# Antibody replacements at the surface of ribosomal protein bL27

A glutamate on a loop of the target, large ribosomal subunit protein bL27, lay within reach of both chains of the starting antibody Fv. All structures and outcomes described here were computed rather than measured.

Target sequence: MKLYGGQAAIAGNIIVRQRGTKFWPGEGVGMGKDHTIFATTDGAVKFHKGLKNRTFISVLPVAEAAE

Starting antibody: VH: QVQLVQSGAEVKKPGASVKVSCKASGYNFLRHLINWMRQAPGQGLEWMGWIFPKSGMTTYADKFQGRVTFTLDTSISTAYMELSRLRSDDTAVYYCASESYLYGTRIIAYWGQGTLVTVSS VL: DVVMTQSPLSLPVTLGQPASISCRSSQSLVMIEGKNKLHWYLQKPGQSPQLLIYLASNRFSGVPDRFSGSGSGTDFTLKISRVEAEDVGVYYCMQNVEPPYTFGQGTKLEIK

The predicted pose of the binder on its target:
Amino acid sequence: MKLYGGQAAIAGNIIVRQRGTKFWPGEGVGMGKDHTIFATTDGAVKFHKGLKNRTFISVLPVAEAAE
Amino acid sequence: QVQLVQSGAEVKKPGASVKVSCKASGYNFLRHLINWMRQAPGQGLEWMGWIFPKSGMTTYADKFQGRVTFTLDTSISTAYMELSRLRSDDTAVYYCASESYLYGTRIIAYWGQGTLVTVSS
Amino acid sequence: DVVMTQSPLSLPVTLGQPASISCRSSQSLVMIEGKNKLHWYLQKPGQSPQLLIYLASNRFSGVPDRFSGSGSGTDFTLKISRVEAEDVGVYYCMQNVEPPYTFGQGTKLEIK
């Protein structure tokens, strides 16, 4: 694990490599077959609890930096 | 205009493989997920998985894991779906669709025209 | 997997009359910021699906305002205020909260 909340990500960046599904894909991210979570858009990384009490990782565009 | 154009209909025998192409235009191919769905005759839609063109990362629905492979040729903005060891119940229209971050969320907004794959002995 | 259940599955409607389609999910579709990751598609005869409503209630570009979506959590509704001939087809709800993405069974709307 090498990312934390508020860190910037660019589309295509790997956010987390993991063995299982400790983290789940939220907005602006995807998950590969090896459970790697990667950004699909540019923005700030956010960790949050969601469905089934899972921890989700999202990448959310910042208002003025959503370019 | 966003457009996804798929390859033509295929007729296959059980046990064979099929490879469907999906050529994208009108947007940055590398930055948007390509989803694959299928629809058996008279049935609903079933998600098969996605590929992210920029990274090549894929996710396959469990039902198709081991039989489906998504690939790309980024030089021609084209995605491919290959389904192996075909069975008669794989007869369906196969769709590609782009998924983009729009209006504050990821949504699947643009679909290819579909490719009928018929599997019959 | 998130199970999406639509009702009715067959919906004959008289032209100019309202129509209502229900979609229920086996679990909440709320993700970050209160967004309901529920979307509605129309598949007209012989065509691929087209997006109508995203995030439960927002009309996609070019969609007539006679279409409206509502609901939250697990219960969602698509309404057509006055059905027109071009509205014939199969309507699907779909969730993209988590893979595998899942669709409802479809509601076939036809003119009686």

Numbering runs sequentially along each chain, without an antibody numbering scheme. The glutamate, target Glu27, met heavy-chain Thr105 and Arg106 in CDR-H3 and light-chain Met31 and Lys37 in CDR-L1. Elsewhere, CDR-H2 covered target Ala11, Phe38 and Thr40. Each mutant was compared with the template, meaning the best design up to that point.

## Light-chain I32Q

Light-chain Ile32, in CDR-L1, rested against target Lys46 and His48. Relative to the template, I32Q seemed to disfavor predicted complex formation and was dropped. The mutant had no reliable pose, but a flexible, polar glutamine may cover these strand residues less well than a more hydrophobic side chain.

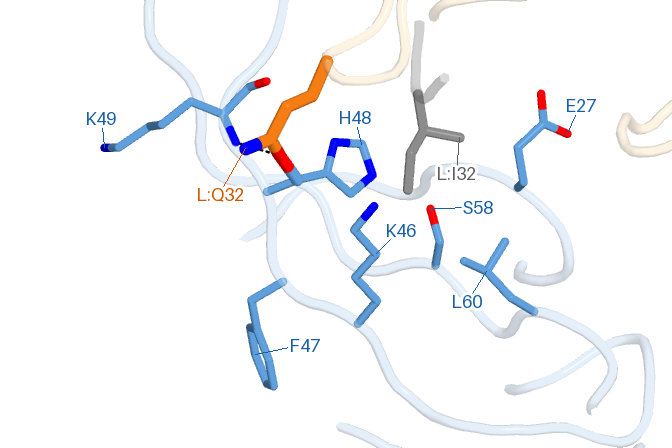
Light-chain I32Q, with the old side chain gray, the new one orange, and target residues including Lys46, His48 and Leu60 blue. The close-ups each come from a single predicted structure, whose polar contacts are dashed; the text counts only contacts that most of the models share.

## Heavy-chain S55I+T105R

Heavy-chain Ser55, in CDR-H2, grazed target Gly12 and Phe38, while heavy-chain Thr105 hydrogen-bonded to target Glu27. The binder bearing S55I+T105R was predicted to outperform the template by a wide margin and took its place.

The isoleucine settled against target Gly12 and Phe38, and the arginine lay along target Glu27, forming a salt bridge. Better nonpolar packing and complementary charge could both have helped, although their shares could not be separated.

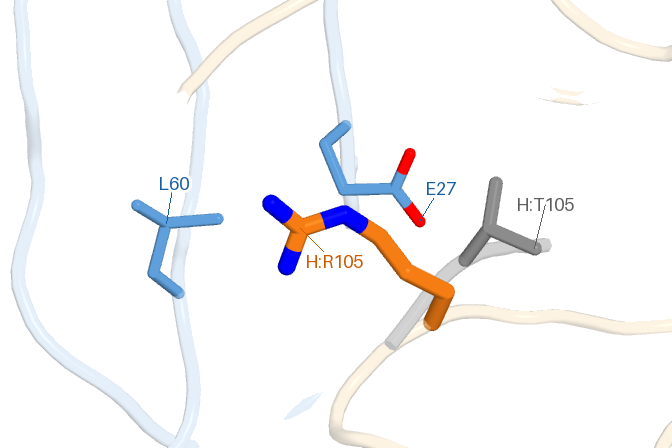
Heavy-chain T105R beside target Glu27 and Leu60.

## Heavy-chain R106D + light-chain M31Y

The backbone of heavy-chain Arg106 hydrogen-bonded to target Glu27, and light-chain Met31 nestled among target Gly26, His48 and Phe56. The R106D+M31Y variant was predicted to bind far worse and was discarded. No dependable pose emerged. Aspartate may have repelled target Glu27, or the rigid tyrosine may have crowded the space that methionine filled.

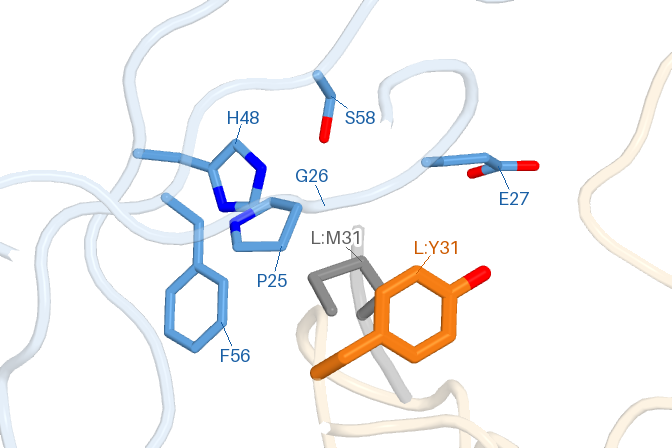
Light-chain M31Y among target Gly26, His48 and Phe56.

## Heavy-chain F52T + light-chain M31L

Heavy-chain Phe52, in CDR-H2, covered target Ala11, Phe38 and Thr40, while light-chain Met31 touched target Gly26, His48 and Phe56. Modelled binding after F52T+M31L deteriorated sharply, so the template stayed. The new contacts were uncertain. Threonine probably could not replace the ring's broad surface, and branched leucine may have fitted less readily than methionine.

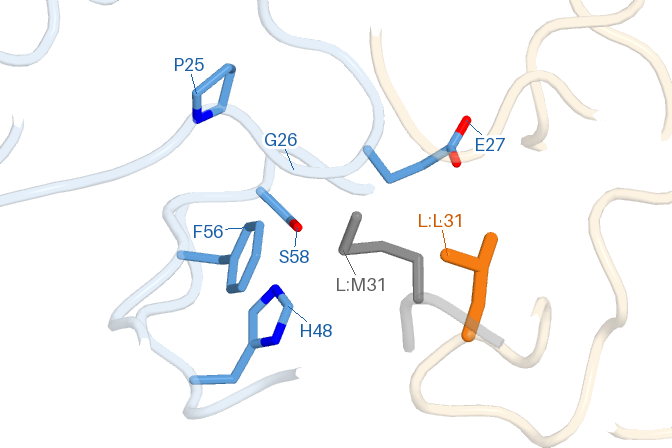
Light-chain M31L, laid onto the template's pose, near target Gly26, His48 and Phe56.

## Heavy-chain Y101Q+R105K

In CDR-H3, heavy-chain Tyr101 touched target Thr41 and hydrogen-bonded to the backbone of target Thr40, while heavy-chain Arg105 paired with target Glu27. According to the model, Y101Q+R105K likely diminished binding greatly, and it was set aside. The mutant could not be placed with confidence. Lysine preserved the charge, so the cost may have come from losing arginine's flat guanidinium group, tyrosine's ring, or both.

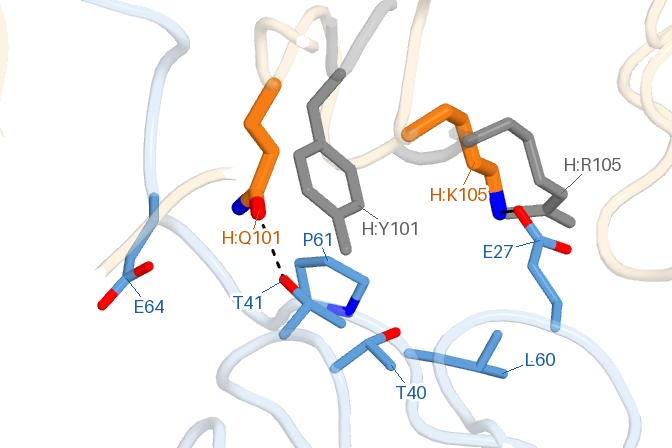
Heavy-chain Y101Q+R105K with target Glu27, Thr40, Thr41 and Pro61.

## Heavy-chain R105L + light-chain F60A

Heavy-chain Arg105 offered target Glu27 both packing and a salt bridge, whereas light-chain Phe60, in CDR-L2, had no consistent target contact. Relative to the template, R105L+F60A seemed to strongly disfavor computed complex formation and was not kept.

Leucine still touched target Glu27 but could neither complement its charge nor hydrogen-bond to it through its side chain. The alanine gained no lasting contact, though removing the ring might have disturbed the antibody itself.

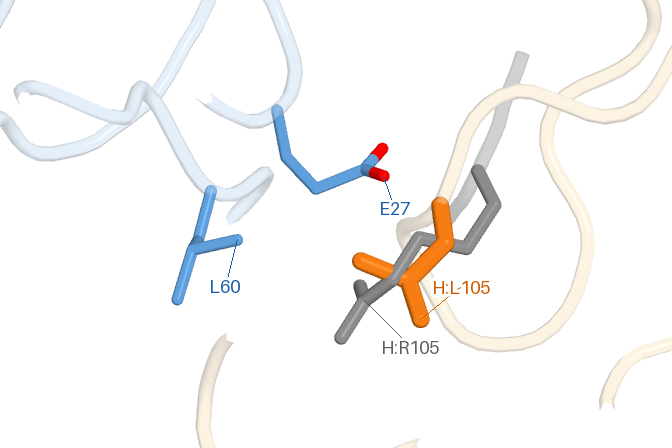
Heavy-chain R105L next to target Glu27 and Leu60.

## Heavy-chain Y101Q + light-chain I32Y

Heavy-chain Tyr101 engaged target Thr40 and Thr41, and light-chain Ile32 lay across target Lys46, His48 and Leu60. The binder bearing Y101Q+I32Y was predicted to perform like the template, which was retained.

The glutamine hydrogen-bonded to target Thr41, and the new tyrosine covered the same residues as isoleucine had. Both seemed adequate substitutes, unless opposing effects cancelled. This cast suspicion on R105K in the earlier Y101Q+R105K mutant.

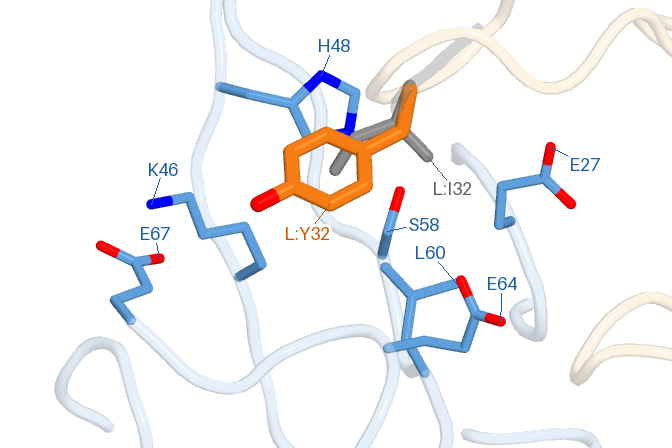
Light-chain I32Y with target Lys46, His48 and Leu60.

## Heavy-chain R31G+R106Y

Heavy-chain Arg31, in CDR-H1, formed a salt bridge with target Asp42, and heavy-chain Arg106 held target Glu27 through its backbone. The R31G+R106Y variant was expected to bind far worse and was rejected. Its pose was unresolved, but glycine could not supply the salt bridge, and a bulky ring may have fitted poorly beside the target loop.

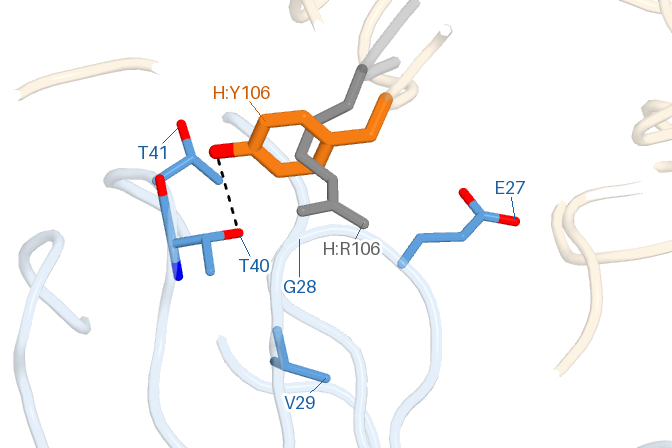
Heavy-chain R106Y near target Glu27, Gly28 and Val29.

## Heavy-chain T58I+R105K

Heavy-chain Thr58, in CDR-H2, only brushed target Met31 and Gly32, while heavy-chain Arg105 paired with target Glu27. Predicted binding after T58I+R105K deteriorated greatly, leaving the template unchanged. There was no trustworthy pose to inspect. A second large loss involving lysine suggested that positive charge alone was insufficient here, although T58I may have contributed.

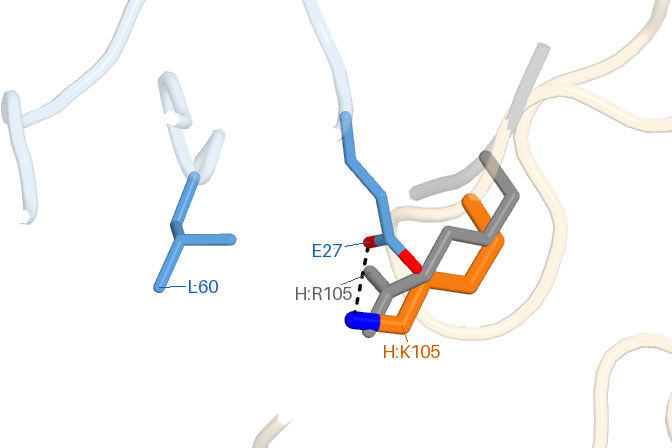
Heavy-chain R105K beside target Glu27 and Leu60.

## Light-chain S28F

Light-chain Ser28, in CDR-L1, sat against target Leu51. By the model's account, S28F likely enhanced binding, and this mutant became the template.

The contacts did not explain the gain, since phenylalanine only skimmed target Leu51. Elsewhere, target Glu27 gained contact with light-chain Met31 and lost its salt bridge to heavy-chain Arg105, which still lay against it. That bridge was apparently dispensable in this design.

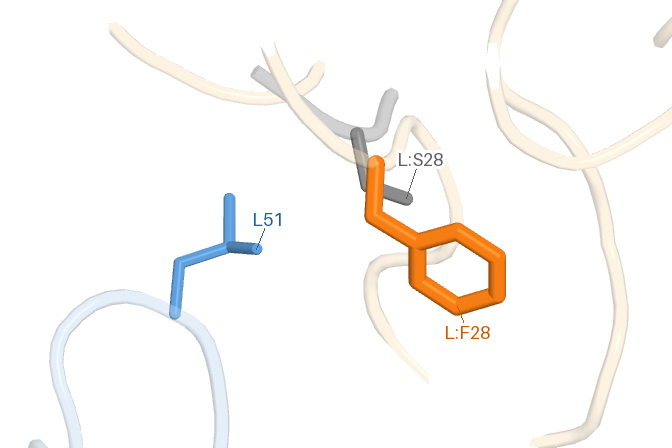
Light-chain S28F with target Leu51.

## Heavy-chain R31G+R105D

Heavy-chain Arg31 paired with target Asp42, and heavy-chain Arg105 leaned on target Glu27. Relative to the template, R31G+R105D seemed to heavily disfavor modelled complex formation and was dropped. No convincing pose was found. The replacements removed two positive charges facing acidic residues and added a negative one, making an electrostatic penalty plausible.

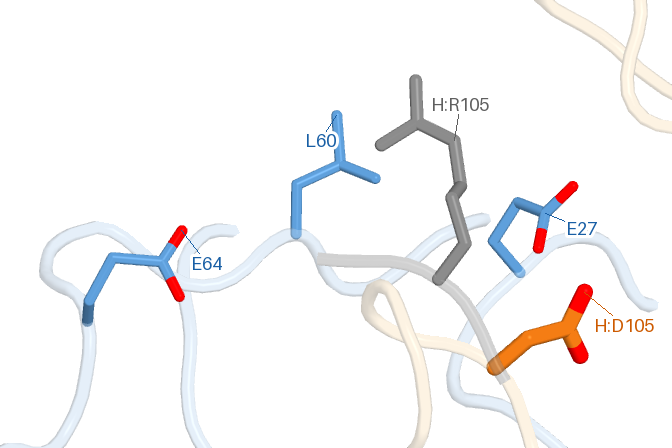
Heavy-chain R105D near target Glu27, Leu60 and Glu64.

## Light-chain E33D

Light-chain Glu33, in CDR-L1, formed a salt bridge with target Lys46. The binder bearing E33D was predicted to underperform the template severely and was not carried forward.

Aspartate instead lay against the similarly charged target Glu27, which lost its contact with heavy-chain Arg105 and its hydrogen bond to the backbone of heavy-chain Arg106. Shortening the side chain by one methylene apparently exchanged an attraction for a repulsion and unsettled the neighboring interface.

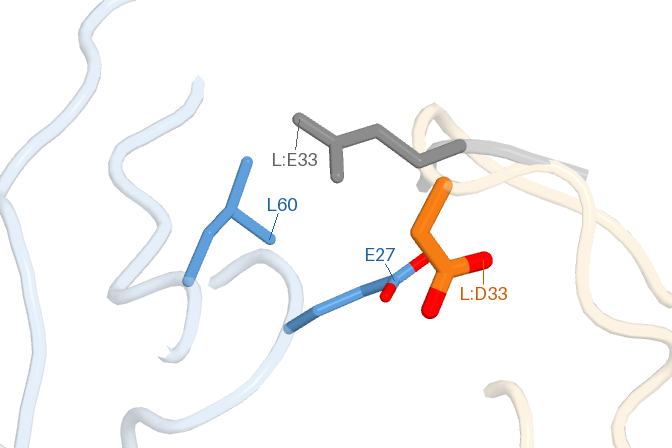
Light-chain E33D, with the template laid onto the new pose, near target Glu27 and Leu60.

## Heavy-chain Y103N+R106A

Heavy-chain Tyr103, in CDR-H3, grazed target Glu64, while heavy-chain Arg106 hydrogen-bonded to target Glu27 and the backbone of target Val29. The Y103N+R106A variant was predicted to bind better and became the template.

Asparagine likewise made only glancing contact with target Glu64, and alanine kept the backbone hydrogen bond to target Glu27. That bond needs no long side chain, which may explain why alanine was accommodated. The source of the gain was unclear, especially as heavy-chain Tyr101 lost its hydrogen bonding to target Thr40.

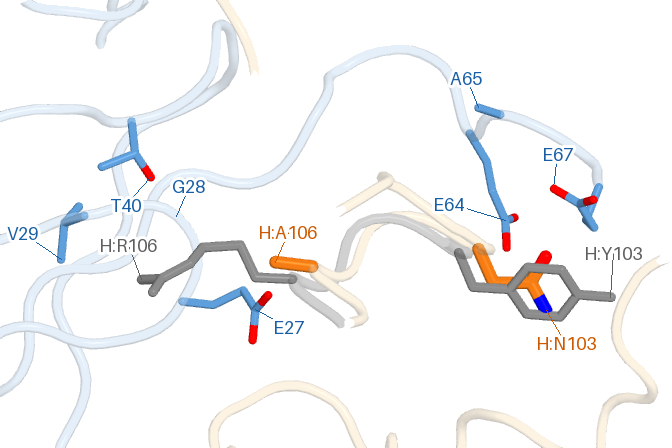
Heavy-chain Y103N+R106A with target Glu27, Val29 and Glu64.

## Heavy-chain R31T+A106D

Heavy-chain Arg31 bridged to target Asp42, and the backbone of heavy-chain Ala106 bonded to target Glu27. Computed binding after R31T+A106D deteriorated steeply, so the template stood. The pose was too uncertain to read, but threonine lacked the charge to pair with target Asp42, and aspartate may again have repelled target Glu27.

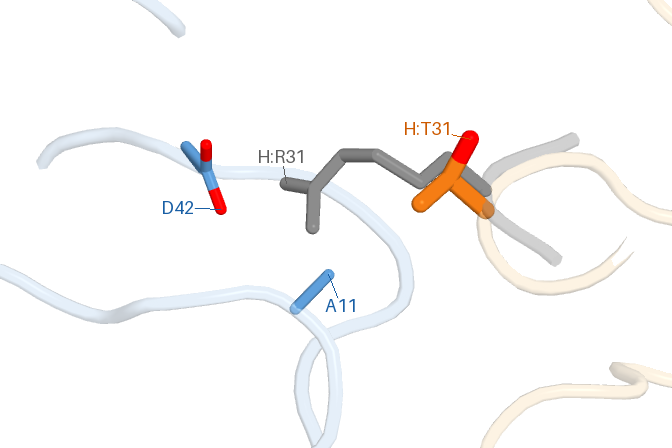
Heavy-chain R31T beside target Ala11 and Asp42.

## Heavy-chain R31I+G104S

Heavy-chain Arg31 paired with target Asp42, while heavy-chain Gly104, in CDR-H3, lightly touched target Glu27, Leu60, Pro61 and Glu64. The model indicated that R31I+G104S likely diminished binding, and the template was kept.

Isoleucine merely brushed target Thr40, and serine retained glycine's faint contacts except that with target Glu27. The missing salt bridge offered the simplest explanation, though serine might also have restricted the loop.

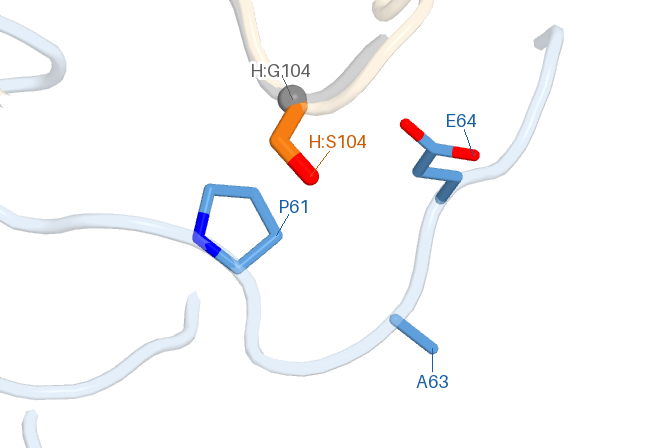
Heavy-chain G104S near target Pro61, Ala63 and Glu64.

## The best design and what the target favored

The best design carried heavy-chain S55I+Y103N+T105R+R106A and light-chain S28F. It had a confidently modelled interface and was predicted to bind far better than the starting antibody.

Its sequence: VH: QVQLVQSGAEVKKPGASVKVSCKASGYNFLRHLINWMRQAPGQGLEWMGWIFPKIGMTTYADKFQGRVTFTLDTSISTAYMELSRLRSDDTAVYYCASESYLNGRAIIAYWGQGTLVTVSS VL: DVVMTQSPLSLPVTLGQPASISCRSSQFLVMIEGKNKLHWYLQKPGQSPQLLIYLASNRFSGVPDRFSGSGSGTDFTLKISRVEAEDVGVYYCMQNVEPPYTFGQGTKLEIK

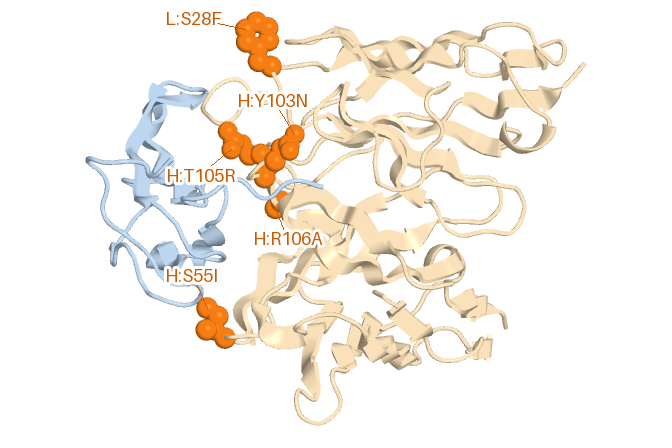
The whole final complex, with the target pale blue, the antibody pale orange, and side chains that differ from the start as orange spheres.

Around target Glu27, the predictions favored heavy-chain Arg105 and a backbone hydrogen bond from heavy-chain position 106, where alanine sufficed. Salt bridges joined light-chain Lys37 to target Glu27, light-chain Glu33 to target Lys46, and heavy-chain Arg31 to target Asp42, although light-chain Lys37 was never varied.

They also favored hydrophobic cover: heavy-chain Phe52 and Ile55 over the patch formed by target Ala11, Gly12, Phe38 and Thr40, flexible light-chain Met31 against target His48 and Phe56, and isoleucine or possibly tyrosine at light-chain position 32. Light-chain Phe28 helped for reasons the contacts left open.

The clearest replacements to avoid, each tested alone, were glutamine at light-chain position 32 and the shorter acid at light-chain position 33. On the weaker evidence of paired replacements, the predictions also disfavored replacing heavy-chain Arg31, Phe52 or Arg105, changing light-chain Met31, and putting aspartate or tyrosine at heavy-chain position 106.